# Editing a nanobody against a Pseudoxanthomonas acyl carrier protein

The surface covered by the nanobody lay on an acyl carrier protein from Pseudoxanthomonas. It comprised a helical face mixing hydrophobic and acidic side chains, together with a neighboring strand and loops.

Target sequence: MNEKDRILDRLRTMLQERFDADPNQVTEETKLSQLGVDSILMADMMIDIESDLDFTFKTLDLPKNPSVGDVVRLIQESMQPAG

Starting nanobody: DVQLVESGGGLVQAGGSLRLSCAASGFTSGPELMYWGRQAPGKGREWVSGISDDESVIAYASSVKGRFTISRDNAKNTLYLQMNNLKPEDTALYYCVKMVIDEDDETGRITFTYYWGQGTQVTVSS

Predicted complex (target, then binder):
Amino acid sequence: MNEKDRILDRLRTMLQERFDADPNQVTEETKLSQLGVDSILMADMMIDIESDLDFTFKTLDLPKNPSVGDVVRLIQESMQPAG
Amino acid sequence: DVQLVESGGGLVQAGGSLRLSCAASGFTSGPELMYWGRQAPGKGREWVSGISDDESVIAYASSVKGRFTISRDNAKNTLYLQMNNLKPEDTALYYCVKMVIDEDDETGRITFTYYWGQGTQVTVSS
């Protein structure tokens, strides 16, 4: 299982625990707004992700109406060594 | 510049209570979320509880739900955490965070900016 799939699985678990989302129906294309996650709740979730995965986001910049996949990419970018 | 200063930590016996305060200073614009995190010795950081600027969104980690209560006084720019029925596993450095949400009207992009406090130590003895 690659790094992206591990991150996605952790996000599915978190979304289930925090927002009661069915993890079997959450894909990279799923919009956070469709799960009832607005910008305030998204900020709350991103803080929880940093704690869960023990990293700090290097950049916290997401497109409008972000998808689960957008968050995964942001996490991956933030876990890369600076360079 | 933004500064966050925590207070109210200390040593307390299991079953006891503490009230933490976080005094925020400095200017920020736009919607914000404030939260408490904690870090126990040798462990990663743990999110504890968050509250939005208008108090419409309040959330707790499952480990503290029912025991801790977050609140804020916007007139004093102060965040609080009332901690009841404390347990040894609640021992940690507690810190407050302010996350400012900025949505660019032109591009629609969303950015989050963090401001961190230094923390206040809570030690719960059995």

All structures and outcomes below came from computational prediction, and none was measured at the bench. Residues are numbered sequentially along each chain, not by an antibody scheme, and all edits were in the nanobody. The starting sequence, which had no reliably modelled binding position, was the first running best.

## 1. Pro31, Leu33 and Arg109

Pro31 to Asn and Leu33 to Glu in CDR1, with Arg109 to Gly in CDR3, were predicted to be deleterious. The added acid and lost positive charge may have suited an acidic target poorly, but neither version docked reliably enough to tell.

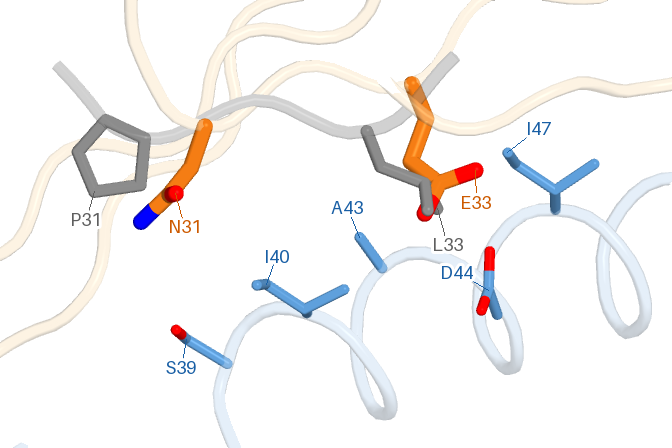
Leu33 to Glu and Pro31 to Asn (old side chains gray, new ones orange) are shown with target Ile40, Ala43 and Asp44 (blue). Dashes in these pictures mark polar contacts in a single prediction; only those that persist from model to model count as bonds in the text.

## 2. Met99

Met99 to Phe in CDR3 was predicted to be neutral. A rigid ring replaced a flexible hydrophobic chain without settling the nanobody's placement, and the starting sequence was kept.

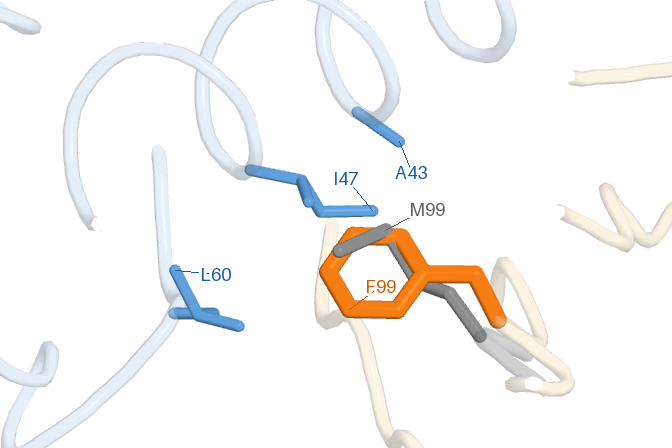
Met99 to Phe is shown with target Ala43, Ile47 and Leu60.

## 3. Tyr35, Ile101 and Ile110

Predicted binding was weaker with Tyr35 to Trp in CDR1 plus Ile101 to Leu and Ile110 to Phe in CDR3. These edits enlarged or reshaped hydrophobic side chains, but there were no dependable contacts to explain the loss.

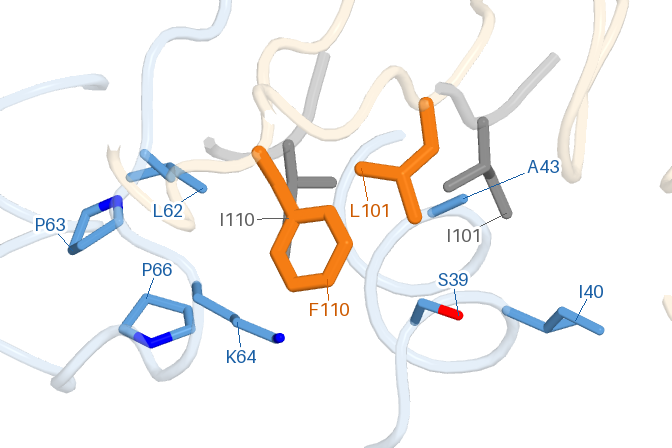
Ile110 to Phe and Ile101 to Leu appear with target Ile40, Leu62 and Lys64.

## 4. Glu32 and Phe112

With Glu32 to Asp in CDR1 and Phe112 to His in CDR3, predicted affinity fell. One edit shortened an acid and the other made a ring more polar. The docking remained uncertain, so the cause was unresolved.

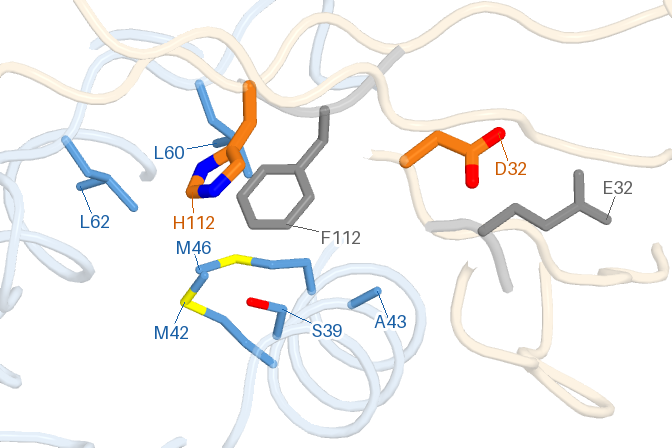
Phe112 to His and Glu32 to Asp are drawn with target Met42, Met46 and Leu60.

## 5. Pro31, Thr111 and Phe112

Pro31 to Ser, together with Thr111 to His and Phe112 to Glu in CDR3, was computed to be unfavorable. No clear binding arrangement emerged. As in design 4, a more polar residue replaced Phe112, hinting that its hydrophobic ring mattered, although neither design isolated it.

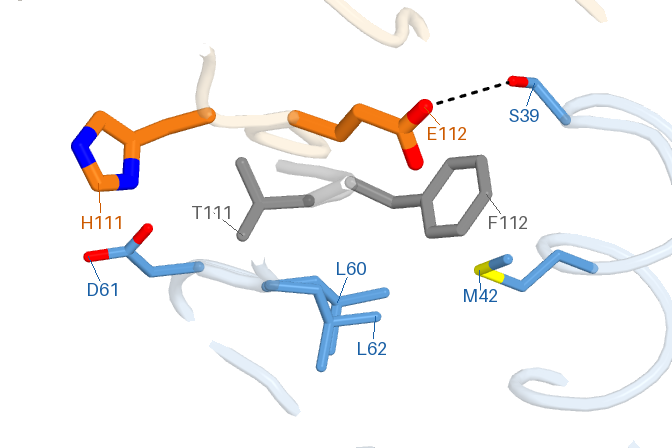
Phe112 to Glu and Thr111 to His are shown with target Met42, Leu60 and Asp61, with the old nanobody overlaid on the new pose.

## 6. Glu32 and Tyr35

The CDR1 edits Glu32 to Leu and Tyr35 to Phe weakened predicted binding. They removed a charge and a hydroxyl, and making the loop more hydrophobic in this way did not produce a well-defined interface.

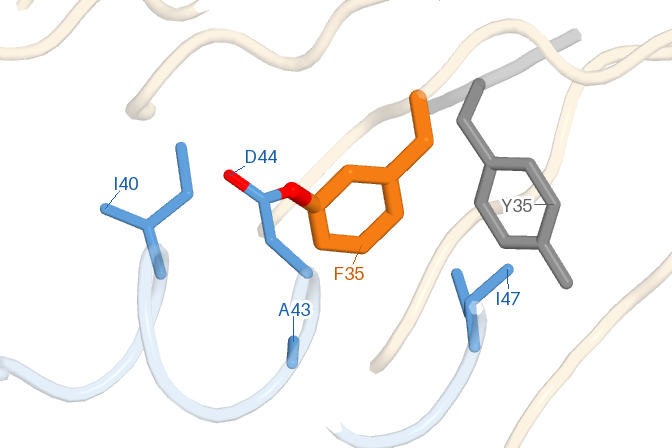
Tyr35 to Phe appears with target Ala43, Asp44 and Ile47.

## 7. Leu33 and Gly50

Leu33 to Asp, paired with Gly50 to Tyr in CDR2, was predicted to be deleterious. The placement stayed ambiguous. An acid at position 33 may have been repelled, as was possible in design 1, or the new ring may have crowded the space left by glycine.

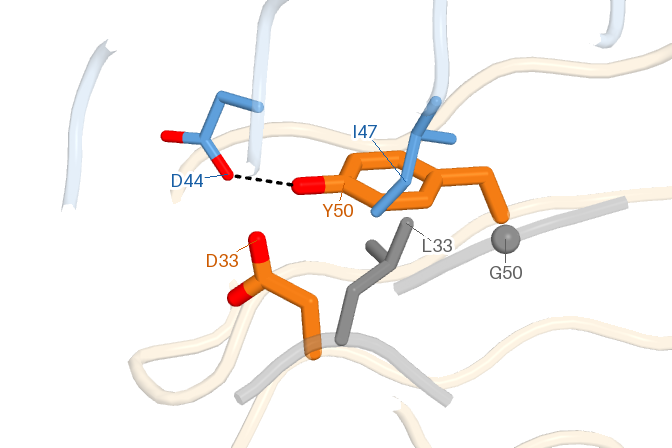
Leu33 to Asp and Gly50 to Tyr are shown with target Asp44 and Ile47, with the old nanobody superposed on the new pose.

## 8. Arg109

Arg109 to Leu left predicted affinity about the same and was not kept. Exchanging this positive charge for a hydrophobic group made little difference while the nanobody lacked a settled position.

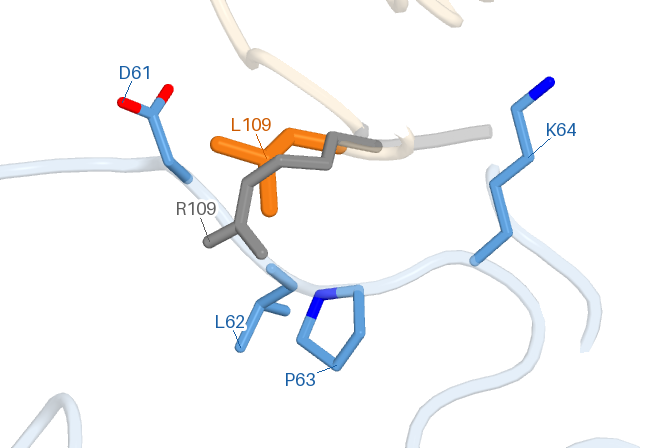
Arg109 to Leu is drawn with target Asp61, Leu62 and Pro63.

## 9. Ile101

Ile101 to Tyr was computed to be unfavorable. The lone edit suggested that a large polar ring suited this position less well than a compact aliphatic chain, though no trustworthy contacts showed why.

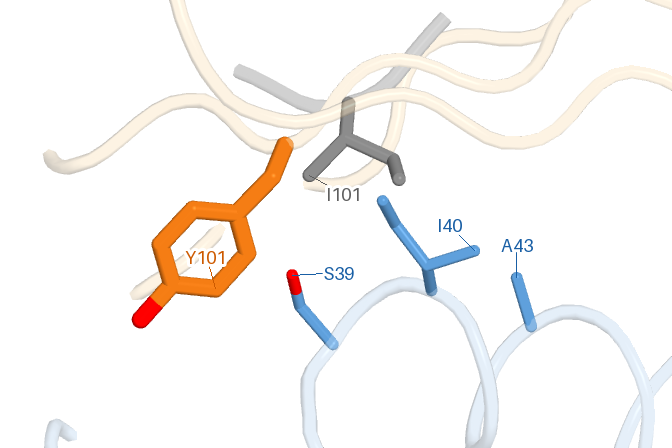
Ile101 to Tyr is shown with target Ser39, Ile40 and Ala43.

## 10. Glu32, Tyr35 and Met99

Predicted affinity fell with Glu32 to Met, Tyr35 to Met and Met99 to Trp. A charge was removed, one ring was lost and a larger one was added elsewhere. The model again could not place the nanobody firmly, and the starting sequence remained the running best.

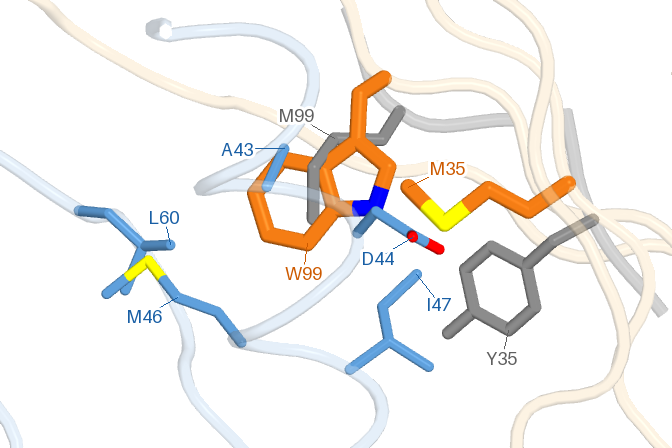
Met99 to Trp and Tyr35 to Met appear with target Ala43, Asp44 and Ile47.

## 11. Gly108

Gly108 to Glu in CDR3 was predicted to be beneficial and became the running best. The nanobody now adopted a well-defined position, with a backbone-to-backbone hydrogen bond between Glu108 and target Lys64.

Despite the opposite charges, no salt bridge was seen between them. Replacing the flexible glycine may instead have steadied the loop for main-chain pairing.

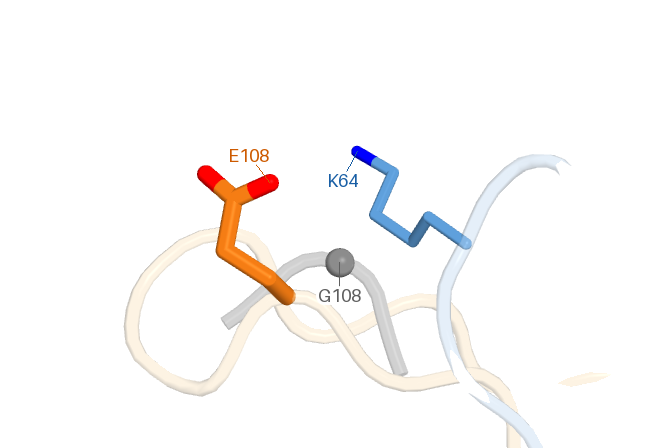
Gly108 to Glu is shown with target Lys64.

## 12. Leu33

Leu33 to Arg was predicted to be neutral. Leucine had rested against target Ile40, and arginine kept that contact while adding packing and a salt bridge with target Asp44. Framework Arg45 also gained a hydrogen bond to target Thr56.

The cost of desolvating and ordering arginine may have offset these gains. Leu33 was retained.

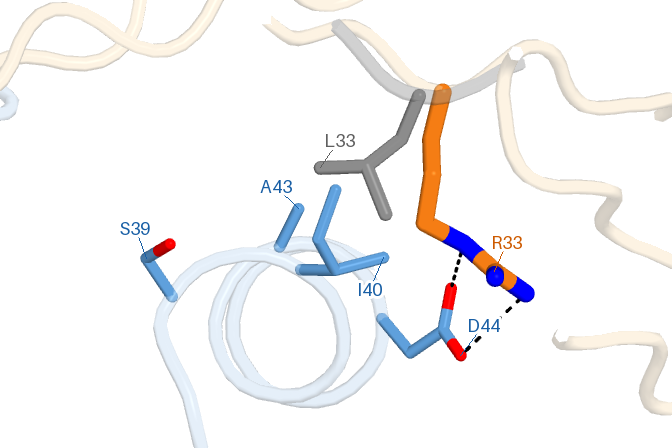
Leu33 to Arg is drawn with target Ile40 and Asp44.

## 13. Met99 and Asp104

Met99 to Gly and Asp104 to Ala, both in CDR3, were computed to be unfavorable. Met99 had packed against target Ala43, whereas Asp104 had only grazed target Lys64. After the edits, the nanobody could no longer be placed reliably. Lost methionine packing was a plausible cause, but the edits were not separated.

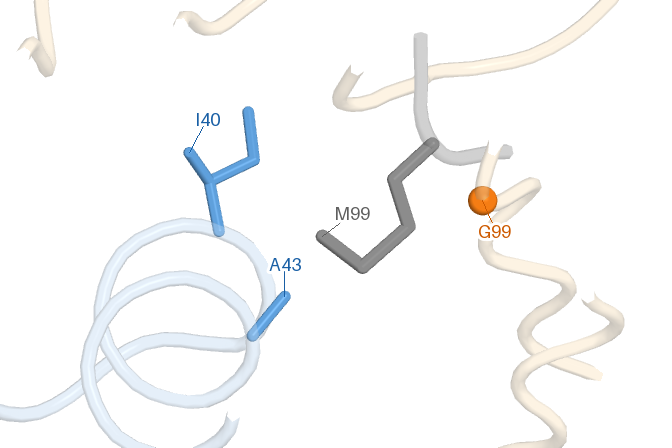
Met99 to Gly appears with target Ile40 and Ala43.

## 14. Tyr35, Ile110 and Phe112

With Tyr35 to Ala, Ile110 to Ser and Phe112 to Val, predicted binding was weaker. Tyr35 had lain against target Asp44 and Ile47 and hydrogen bonded to the Asp44 backbone. Ile110 had packed against target Lys64, and Phe112 against target Met42, Ala43 and Leu60. Their backbones had paired with target Leu62 and Leu60, respectively.

The defined binding arrangement was lost. The smaller side chains probably gave up packing that supported this backbone pairing, though their individual shares were unknown.

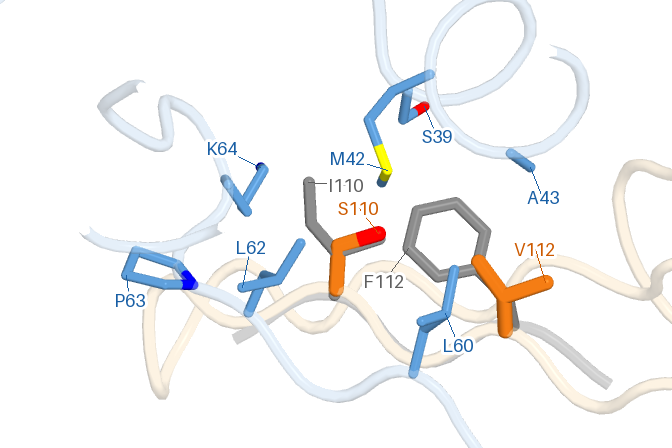
Phe112 to Val and Ile110 to Ser are shown with target Met42, Leu60, Leu62 and Lys64.

## 15. Tyr35 and Thr111

Tyr35 to Arg and Thr111 to Tyr raised predicted affinity, and both entered the running best. Arg35 kept the contact with target Ile47 and traded tyrosine's hydrogen bond for salt bridges to target Asp44 and Asp48. Thr111 had only brushed target Leu60 and Asp61, whereas the larger Tyr111 packed against Asp61.

Elsewhere, Met99 gained contact with target Asp44 and Phe112 with target Leu62, while Val57 left target Leu41 and Arg109 lost its hydrogen bond and packing with target Asp61. Charge pairing, ring packing or both could have produced the gain.

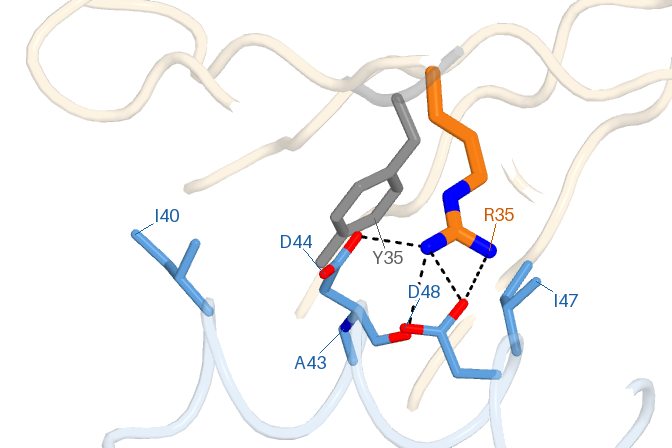
Tyr35 to Arg is drawn with target Asp44, Ile47 and Asp48.

## 16. Arg35, Glu55 and Tyr114

Arg35 to Tyr, Glu55 to Gly in CDR2 and Tyr114 to Arg in CDR3 made predicted binding far stronger, and all were kept. Tyr114 had packed against target Ile47 and Leu60 and hydrogen bonded to the backbone of target Ala43. Arg114 retained the Leu60 contact and formed a salt bridge with target Glu50, a pairing suited to its long chain and charged tip.

The restored Tyr35 still touched target Ile47 but lacked arginine's salt bridges, so those were not essential. Position 55 had no lasting target contact in either form, though removing its acid may have eased repulsion.

Framework Trp47 gained packing against target Ile47 and Asp48, and Leu33 shifted from target Ile40 to Ala43. Met99 and Phe112 lost the contacts gained in design 15. No single edit could be credited.

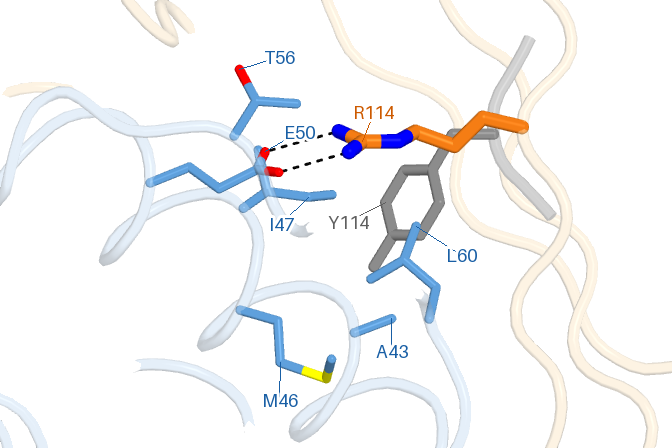
Tyr114 to Arg is shown with target Ile47, Glu50 and Leu60.

## The final design and what the target favors

Design 16 was the best overall, with a confidently modelled interface and much stronger predicted binding than the start. Its net edits were Glu55 to Gly, Gly108 to Glu, Thr111 to Tyr and Tyr114 to Arg.

Final nanobody: DVQLVESGGGLVQAGGSLRLSCAASGFTSGPELMYWGRQAPGKGREWVSGISDDGSVIAYASSVKGRFTISRDNAKNTLYLQMNNLKPEDTALYYCVKMVIDEDDETERIYFTRYWGQGTQVTVSS

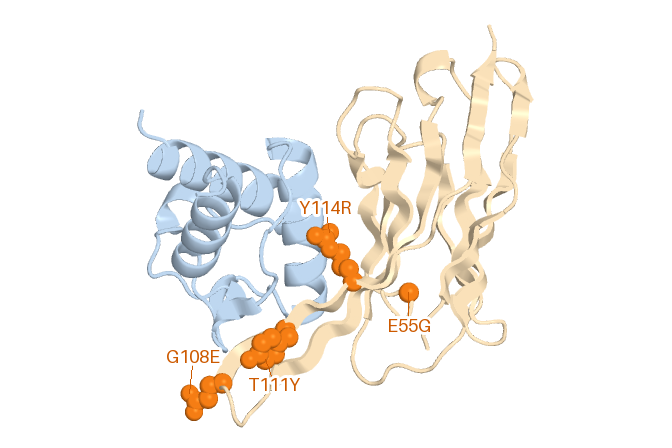
The final complex is shown with the target in pale blue, the nanobody in pale orange and the side chains that differ from the start as orange spheres.

The predictions favored a CDR3 that paired its backbone with the target's, through Glu108 to Lys64, Ile110 to Leu62 and Phe112 to Leu60. Hydrophobic bulk accompanied this pairing, with Ile110 and Phe112 covering target Met42 and Phe112 also reaching target Met46. On the helix, nanobody Pro31, Leu33, Tyr35, Trp47, Val57, Met99 and Ile101 supplied nonpolar or aromatic surface over target Ile40, Leu41, Ala43 and Ile47.

Around this core, the predictions favored complementary charges: Arg114 with target Glu50, Arg109 with target Asp61 in the final model, and Asp105 with target Lys64. Tyr111 added packing against target Asp61, and framework Arg45 hydrogen bonded to target Thr56. An extra salt bridge did not guarantee a predicted gain, as Arg33 showed.

Single edits argued against glycine at nanobody position 108 and tyrosine at 101. Combined edits suggested, less firmly, avoiding acids at 33, small residues at 35, 99 and 110, and small or polar replacements for Phe112.